Engineer: The target is myohemerythrin-1 from Phascolopsis gouldii.

Target sequence: PFDIPEPYVWDESFRVFYDNLDDEHKGLFKGVFNCAADMSSAGNLKHLIDVTTTHFRNEEAMMDAAKYENVVPHKQMHKDFLAKLGGLKAPLDQGTIDYAKDWLVQHIKTTDFKYKGKL

Starting binder: SEQEEEDERRLIALLDDWEDAAREAQRNAGSPDAEELERRVENAHAAFKTFPDQFILRKIAAQ

Folding the sequences together gives this model.
């Protein structure tokens, strides 16, 4: 299910069952929500980039420690998304917001879900 | 919708293909086939990377 929640807030359907990662995911949803609520805010964009960078670092460390078998493509997806975010400048446009909303939903439900029970 | 379900299924298949290719390339690092297997990894990565852009564009165009 790739339904985009409205309002754009984490809900139980996104749970990956690692408390630290689920908490970080909630923060990513909040970061995107805030950028959508004030698309001219460079501060909101910077916060989103910062929390995303920290989250990917933490998640990848858990994958490395567990020797997760699909870590290589997972890290590449993270790299691609951070490169996308790093190229953005406020003010953001609606297409960029829609892309970020959809990316996070897809990433969690297709890619992150594969590591459930394996980290 | 039926289109959204198909898009989801295709995205999951593309992810599976990329993961399979990456694991195979890892298993065969240093073999005579390594260069071809890495090319398959790059092709699968590209297919997965560009697919979400396509369905986002369809959603925007439908508005």
């Amino acid at each position: 299910p790739f339904d985009i929640p409205e309002p754009y807030v984490w809900d139980e359907s996104f749970r990956v069952f690692y408390d630290n990662l689920d908490d970080e995911h909630k923060g990513l949803f909040k970061g995107v929500f805030n950028c959508a609520a004030d698309m001219s805010s460079a501060g909101n964009l910077k916060h989103l980039i910062d929390v995303t960078t920290t989250h990917f670092r933490n998640e990848e460390a858990m994958m490395d420690a567990a020797k997760y078998e699909n870590v290589v493509p997972h890290k590449q997806m993270h790299k691609d998304f951070l490169a996308k975010l790093g190229g953005l400048k406020a003010p953001l446009d609606q297409g960029t917001i829609d892309y970020a909303k959809d990316w996070l939903v897809q990433h969690i439900k297709t890619t992150d879900f594969k590591y459930k029970g394996k980290l | 919708s039926e289109q959204e379900e198909e898009d989801e299924r295709r995205l999951i298949a593309l992810l599976d293909d990329w993961e399979d290719a990456a694991r195979e390339a890892q298993r065969n690092a240093g073999s005579p086939d390594a260069e071809e297997l890495e090319r398959r990894v790059e092709n699968a990565h590209a297919a997965f990377k560009t697919f979400p852009d396509q369905f986002i564009l369809r959603k925007i165009a439908a508005q």

Analyst: All structures and binding outcomes here are predictions from modelled interfaces, not measurements.

Engineer: Gain, loss or no change from I56F, in the binder's second helix?

Analyst: No change is predicted. The isoleucine rests against target Y99 and D102. Phenylalanine keeps Y99 and trades D102 for G95 and D98, while binder E19 picks up target P73. The larger ring seems to exchange one patch of surface for another of similar value. The starting design remains the baseline.

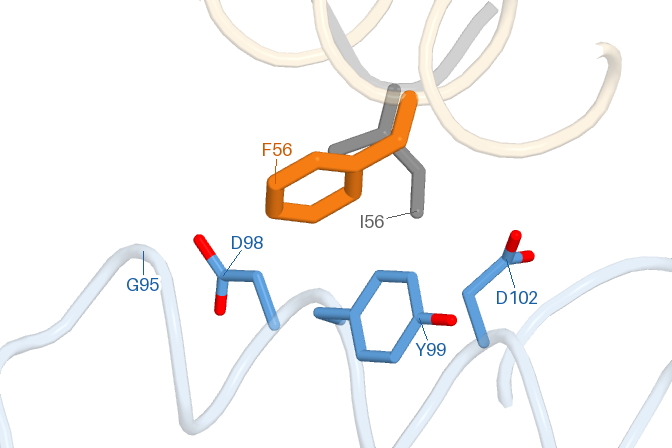
I56F beside target G95, D98, Y99 and D102, with the old side chain in gray, the new one in orange and target residues in blue. Each close-up shows one of several predicted models, with close polar atoms joined by dashes; the text goes by what most predictions agree on, which may be fewer bonds.

Engineer: Does K49S, in the same helix, enhance binding?

Analyst: Yes, it enhances predicted binding. The lysine lies against target D80 and forms a salt bridge with it, whereas serine only grazes it. A salt bridge can cost as much as it earns, because the charges shed water and a flexible side chain is pinned down, and that may be the case here. K49S joins the baseline.

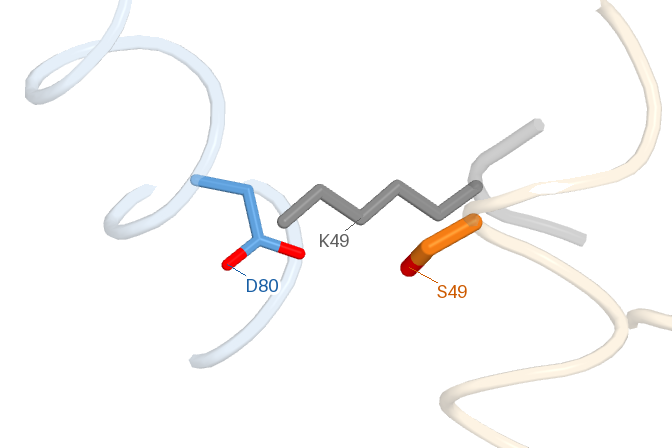
K49S, shown with target D80.

Engineer: If the baseline acquires H45Y, a turn earlier, which direction would binding move?

Analyst: Downward, by the prediction. The histidine sits against target Q76 and hydrogen-bonds to D80. Tyrosine keeps both interactions and adds a hydrogen bond to Q76. On the first helix, however, binder L15 loses target T110 and T111, and binder E8 loses target F2, although binder E5, E8 and I12 find new contacts. Fitting the longer ring may disturb packing elsewhere. We keep histidine.

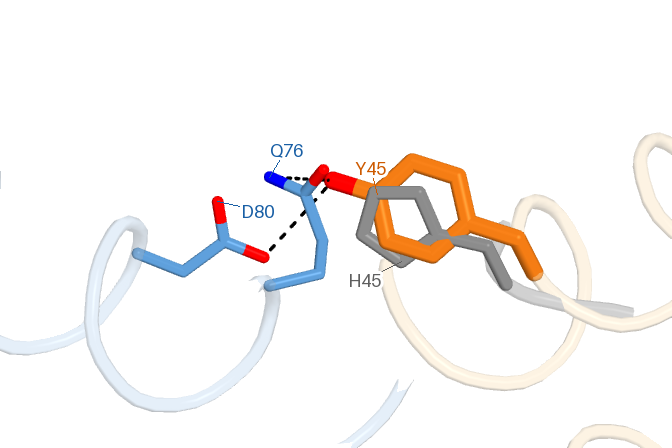
H45Y with target Q76 and D80.

Engineer: Would the binder bind better or worse after D16E, in the first helix?

Analyst: Better, as modelled. The aspartate already forms a salt bridge with target K114. Glutamate preserves it and also packs against that lysine. Its extra methylene plausibly lets the charges meet more comfortably while burying a little more surface. The baseline now carries K49S+D16E.

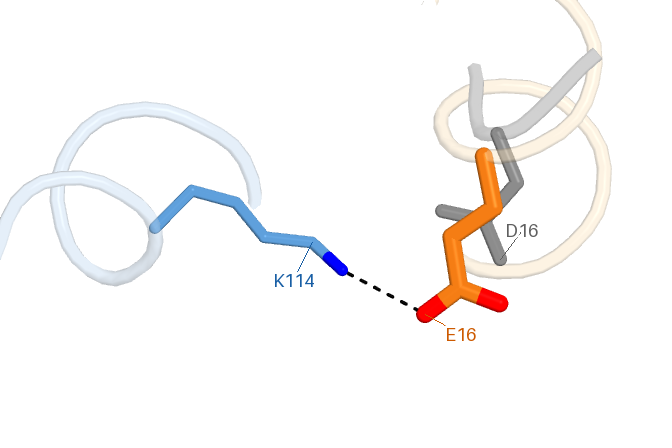
D16E and target K114.

Engineer: I need a binder at least as good as the baseline. Does K59R, near the end of the second helix, clear that bar?

Analyst: Yes, it is predicted to match it. The lysine only brushes target I4, while arginine hydrogen-bonds to the backbone of target F2 and forms a salt bridge with D102. Other contacts appear too, but binder D7 and E8 both let go of target P1, so the gains and losses may cancel. With no clear advantage, the mutation is not carried forward.

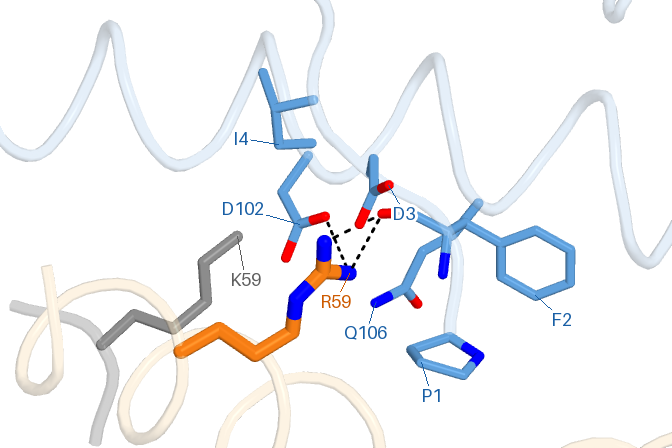
K59R among target P1, F2, D3, I4, D102 and Q106.

Engineer: Back at binder position 16, pick the word for the E16N mutant's binding: stronger or weaker?

Analyst: Probably weaker, going by the prediction. Asparagine hydrogen-bonds to target K114 but gives up glutamate's salt bridge and packing. Binder D7 and E8 also lose target P1, which binder K59 picks up, and binder L11 loses target T110. A shorter, neutral side chain seems a poorer partner for the lysine in this pose. Glutamate stays.

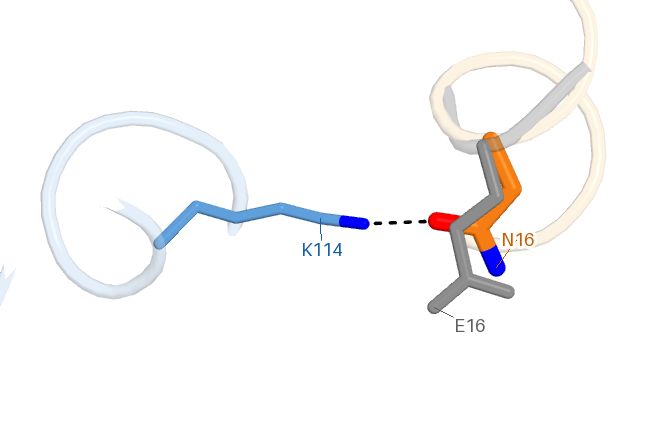
E16N next to target K114.

Engineer: Gain, loss or no change from E16W?

Analyst: No change in computed binding. Tryptophan gives up the link to target K114 and finds no lasting partner. The binder shifts, bringing its A22 and Q26 against target V72, with Q26 also hydrogen-bonding to the backbone of target E69, while some contacts with target P1 drop away. The new contacts may compensate, which suggests that this salt bridge is useful in one pose but dispensable in another. The baseline keeps glutamate.

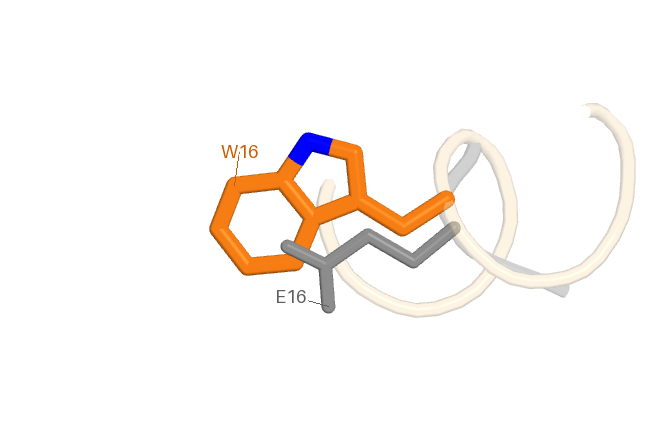
E16W with the old binder laid onto the new pose, and no target residue near enough to draw.

Engineer: Does S49A, in the second helix, enhance binding?

Analyst: No, it greatly reduces predicted binding. Serine and alanine both just skim target D80, and the only contact lost is between binder L11 and target T110. The contacts don't explain so large a drop. Since serine also beats lysine, the site may prefer something both small and polar, but that is an inference. Serine stays.

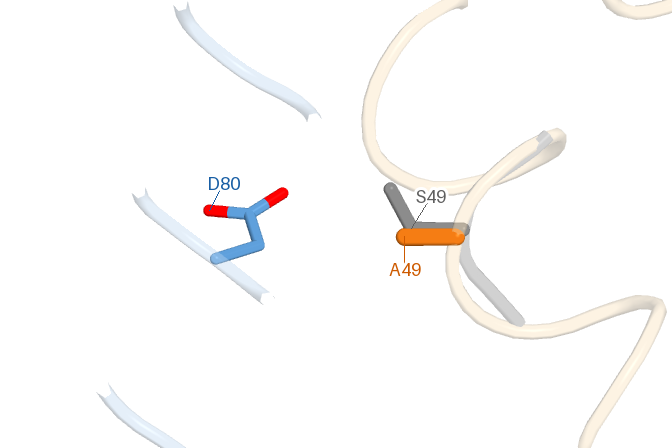
S49A alongside target D80.

Engineer: Suppose the baseline acquires W18F, in the first helix. Which way would binding move?

Analyst: The model points downward. Both rings lie against target P73, Q76 and M77, but with phenylalanine the binder adopts a different pose. Tryptophan's broader face may cover this largely nonpolar patch better and help set the binder's orientation. Touching the same residues does not guarantee the same fit. We keep tryptophan.

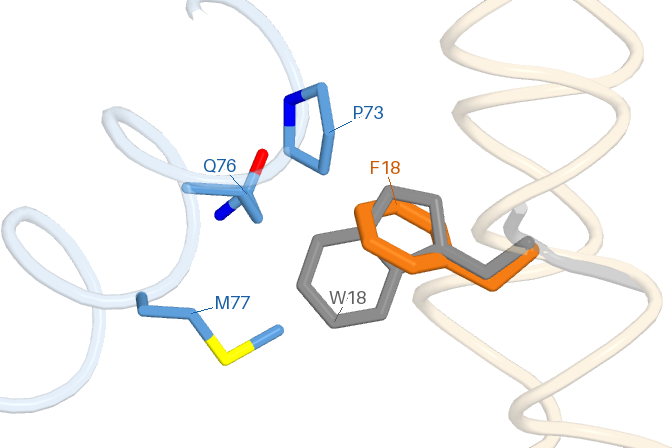
W18F with target P73, Q76 and M77, the old binder laid onto the new pose.

Engineer: Would the binder bind better or worse after I56M, in the second helix?

Analyst: Probably worse, as modelled. In the current baseline, the isoleucine leans on target D102. Methionine keeps that contact and reaches target I4 and D98 as well. Further contacts form, including a salt bridge from binder K59 to target D3, but binder E8 loses target F2 and binder L15 loses target T111. Those losses, or the cost of ordering a flexible side chain, may outweigh the additions. Isoleucine stays.

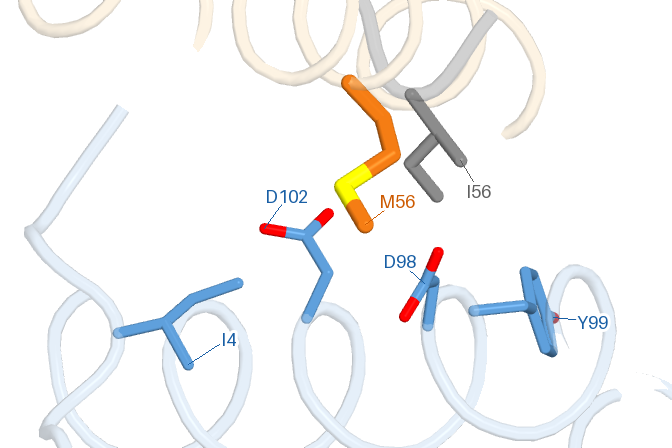
I56M among target I4, D98, Y99 and D102.

Engineer: I still need to match the baseline at least. Does E4I, near the start of the first helix, clear that bar?

Analyst: Yes, its expected binding is about equal. The glutamate touches target P1 but also sits near the like charge of target D3. Isoleucine removes that potential repulsion and makes no persistent contact of its own. Binder L15 and K59 gain contacts while D7 and L11 lose some. Either these effects balance or the repulsion matters little. The baseline is unchanged.

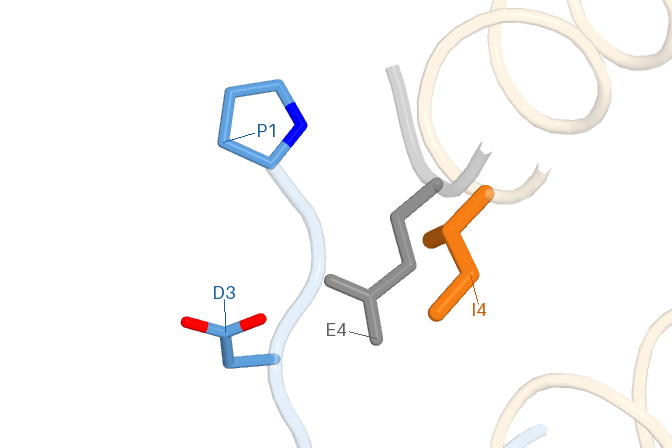
E4I with target P1 and D3.

Engineer: Returning to binder position 56, which word fits the I56K mutant's binding: stronger or weaker?

Analyst: Neither; it is predicted to be about equal. Lysine gives up isoleucine's packing against target D102 and makes only glancing contact with Y99. It forms no salt bridge, despite the acidic residues nearby. With phenylalanine and lysine both tolerated, the position seems fairly permissive, although the methionine result cautions that not everything suits it. We keep isoleucine.

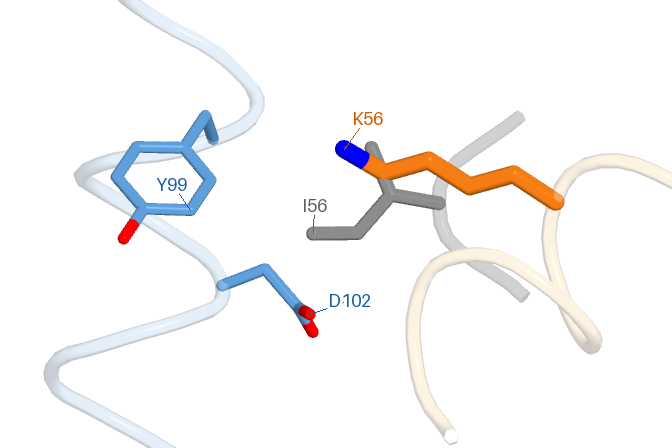
I56K beside target Y99 and D102.

Engineer: Gain, loss or no change from P52Q, within the second helix?

Analyst: A large predicted gain. The proline has no stable contact with the target, and glutamine only just reaches target W103. More happens elsewhere: binder D53 gains a salt bridge with target K84 and a hydrogen bond to Y99, and binder L15 settles against target M77. Binder E4 is no longer close to target D3, though binder D7 and L11 lose contacts.

Proline lacks the backbone NH used in helical hydrogen bonding, so replacing it may let the helix present its neighbouring residues better. P52Q joins the baseline.

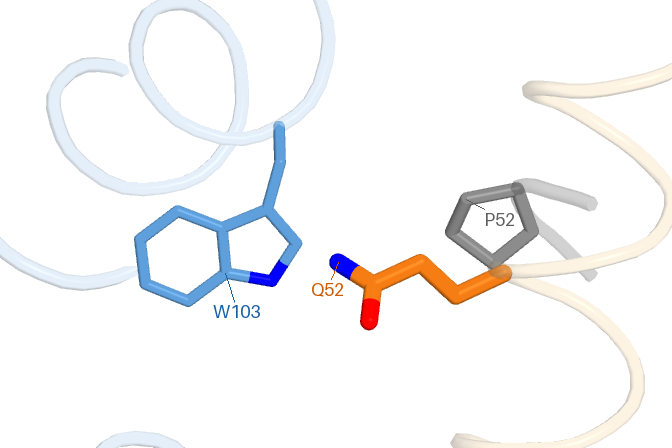
P52Q and target W103.

Engineer: Does Q52W, at that same position, enhance binding?

Analyst: No, it is predicted to reduce it. Tryptophan presses against target W103, Q106 and H107, touching much more than glutamate does, and binder E4, E19 and A22 gain contacts. But binder E8 loses its packing and backbone hydrogen bond with target F2, and binder L15 comes off target M77. The bulky ring may win local contact at the expense of how the first helix sits. Glutamine stays.

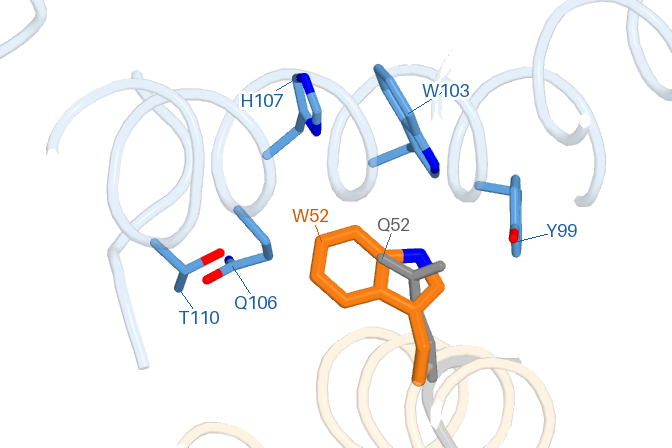
Q52W among target Y99, W103, Q106, H107 and T110.

Engineer: Which design is best overall?

Analyst: K49S+D16E+P52Q. It is predicted to bind far better than the starting design, and its interface is modelled with confidence.

Final binder: SEQEEEDERRLIALLEDWEDAAREAQRNAGSPDAEELERRVENAHAAFSTFQDQFILRKIAAQ

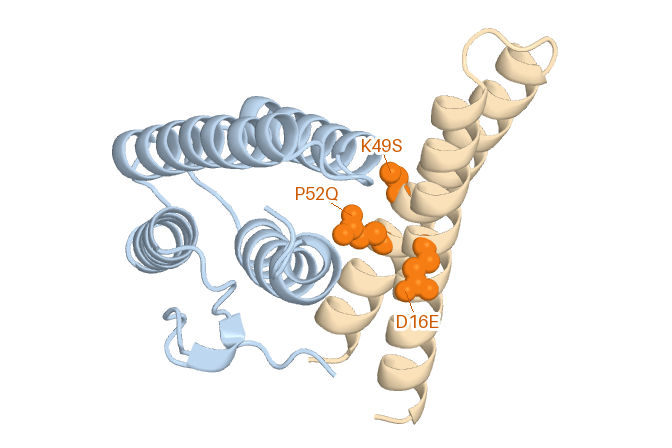
The whole final complex, with the target in pale blue, the binder in pale orange and the side chains changed by K49S+D16E+P52Q as orange spheres.

Engineer: So what does this target want from a binder?

Analyst: On the binder's first helix, the predictions favor a broad aromatic at position 18, tryptophan over phenylalanine, against target P73, Q76 and M77. Nearby, binder L15 supplies nonpolar packing against target M77, T110, T111 and K114, and binder E16 and E19 pair with the charge of K114. At position 16, glutamate is preferred to aspartate and probably to asparagine, although tryptophan ties in a shifted pose. Binder E8 holds target P1 and F2, and binder R23 meets target E69 and N70.

On the second helix, they favor histidine over tyrosine at 45, facing target Q76 and D80, a small polar serine at 49, and glutamine over proline or tryptophan at 52. Binder F48 covers target M77, binder D53 engages target K84 and Y99, and binder F55, I56, K59 and I60 line the target's helix from D98 to Q106. Positions 56 and 59 allow some variation, and the roles of positions never mutated rest on modelled contacts alone.

The predictions argue against proline at 52, alanine or lysine at 49, and extra bulk at 45 or 52. Several mutants that add local contacts while loosening binder E8 and L15 fare worse, or probably so, which makes the fit of both helices together a better guide than the contacts of any one side chain.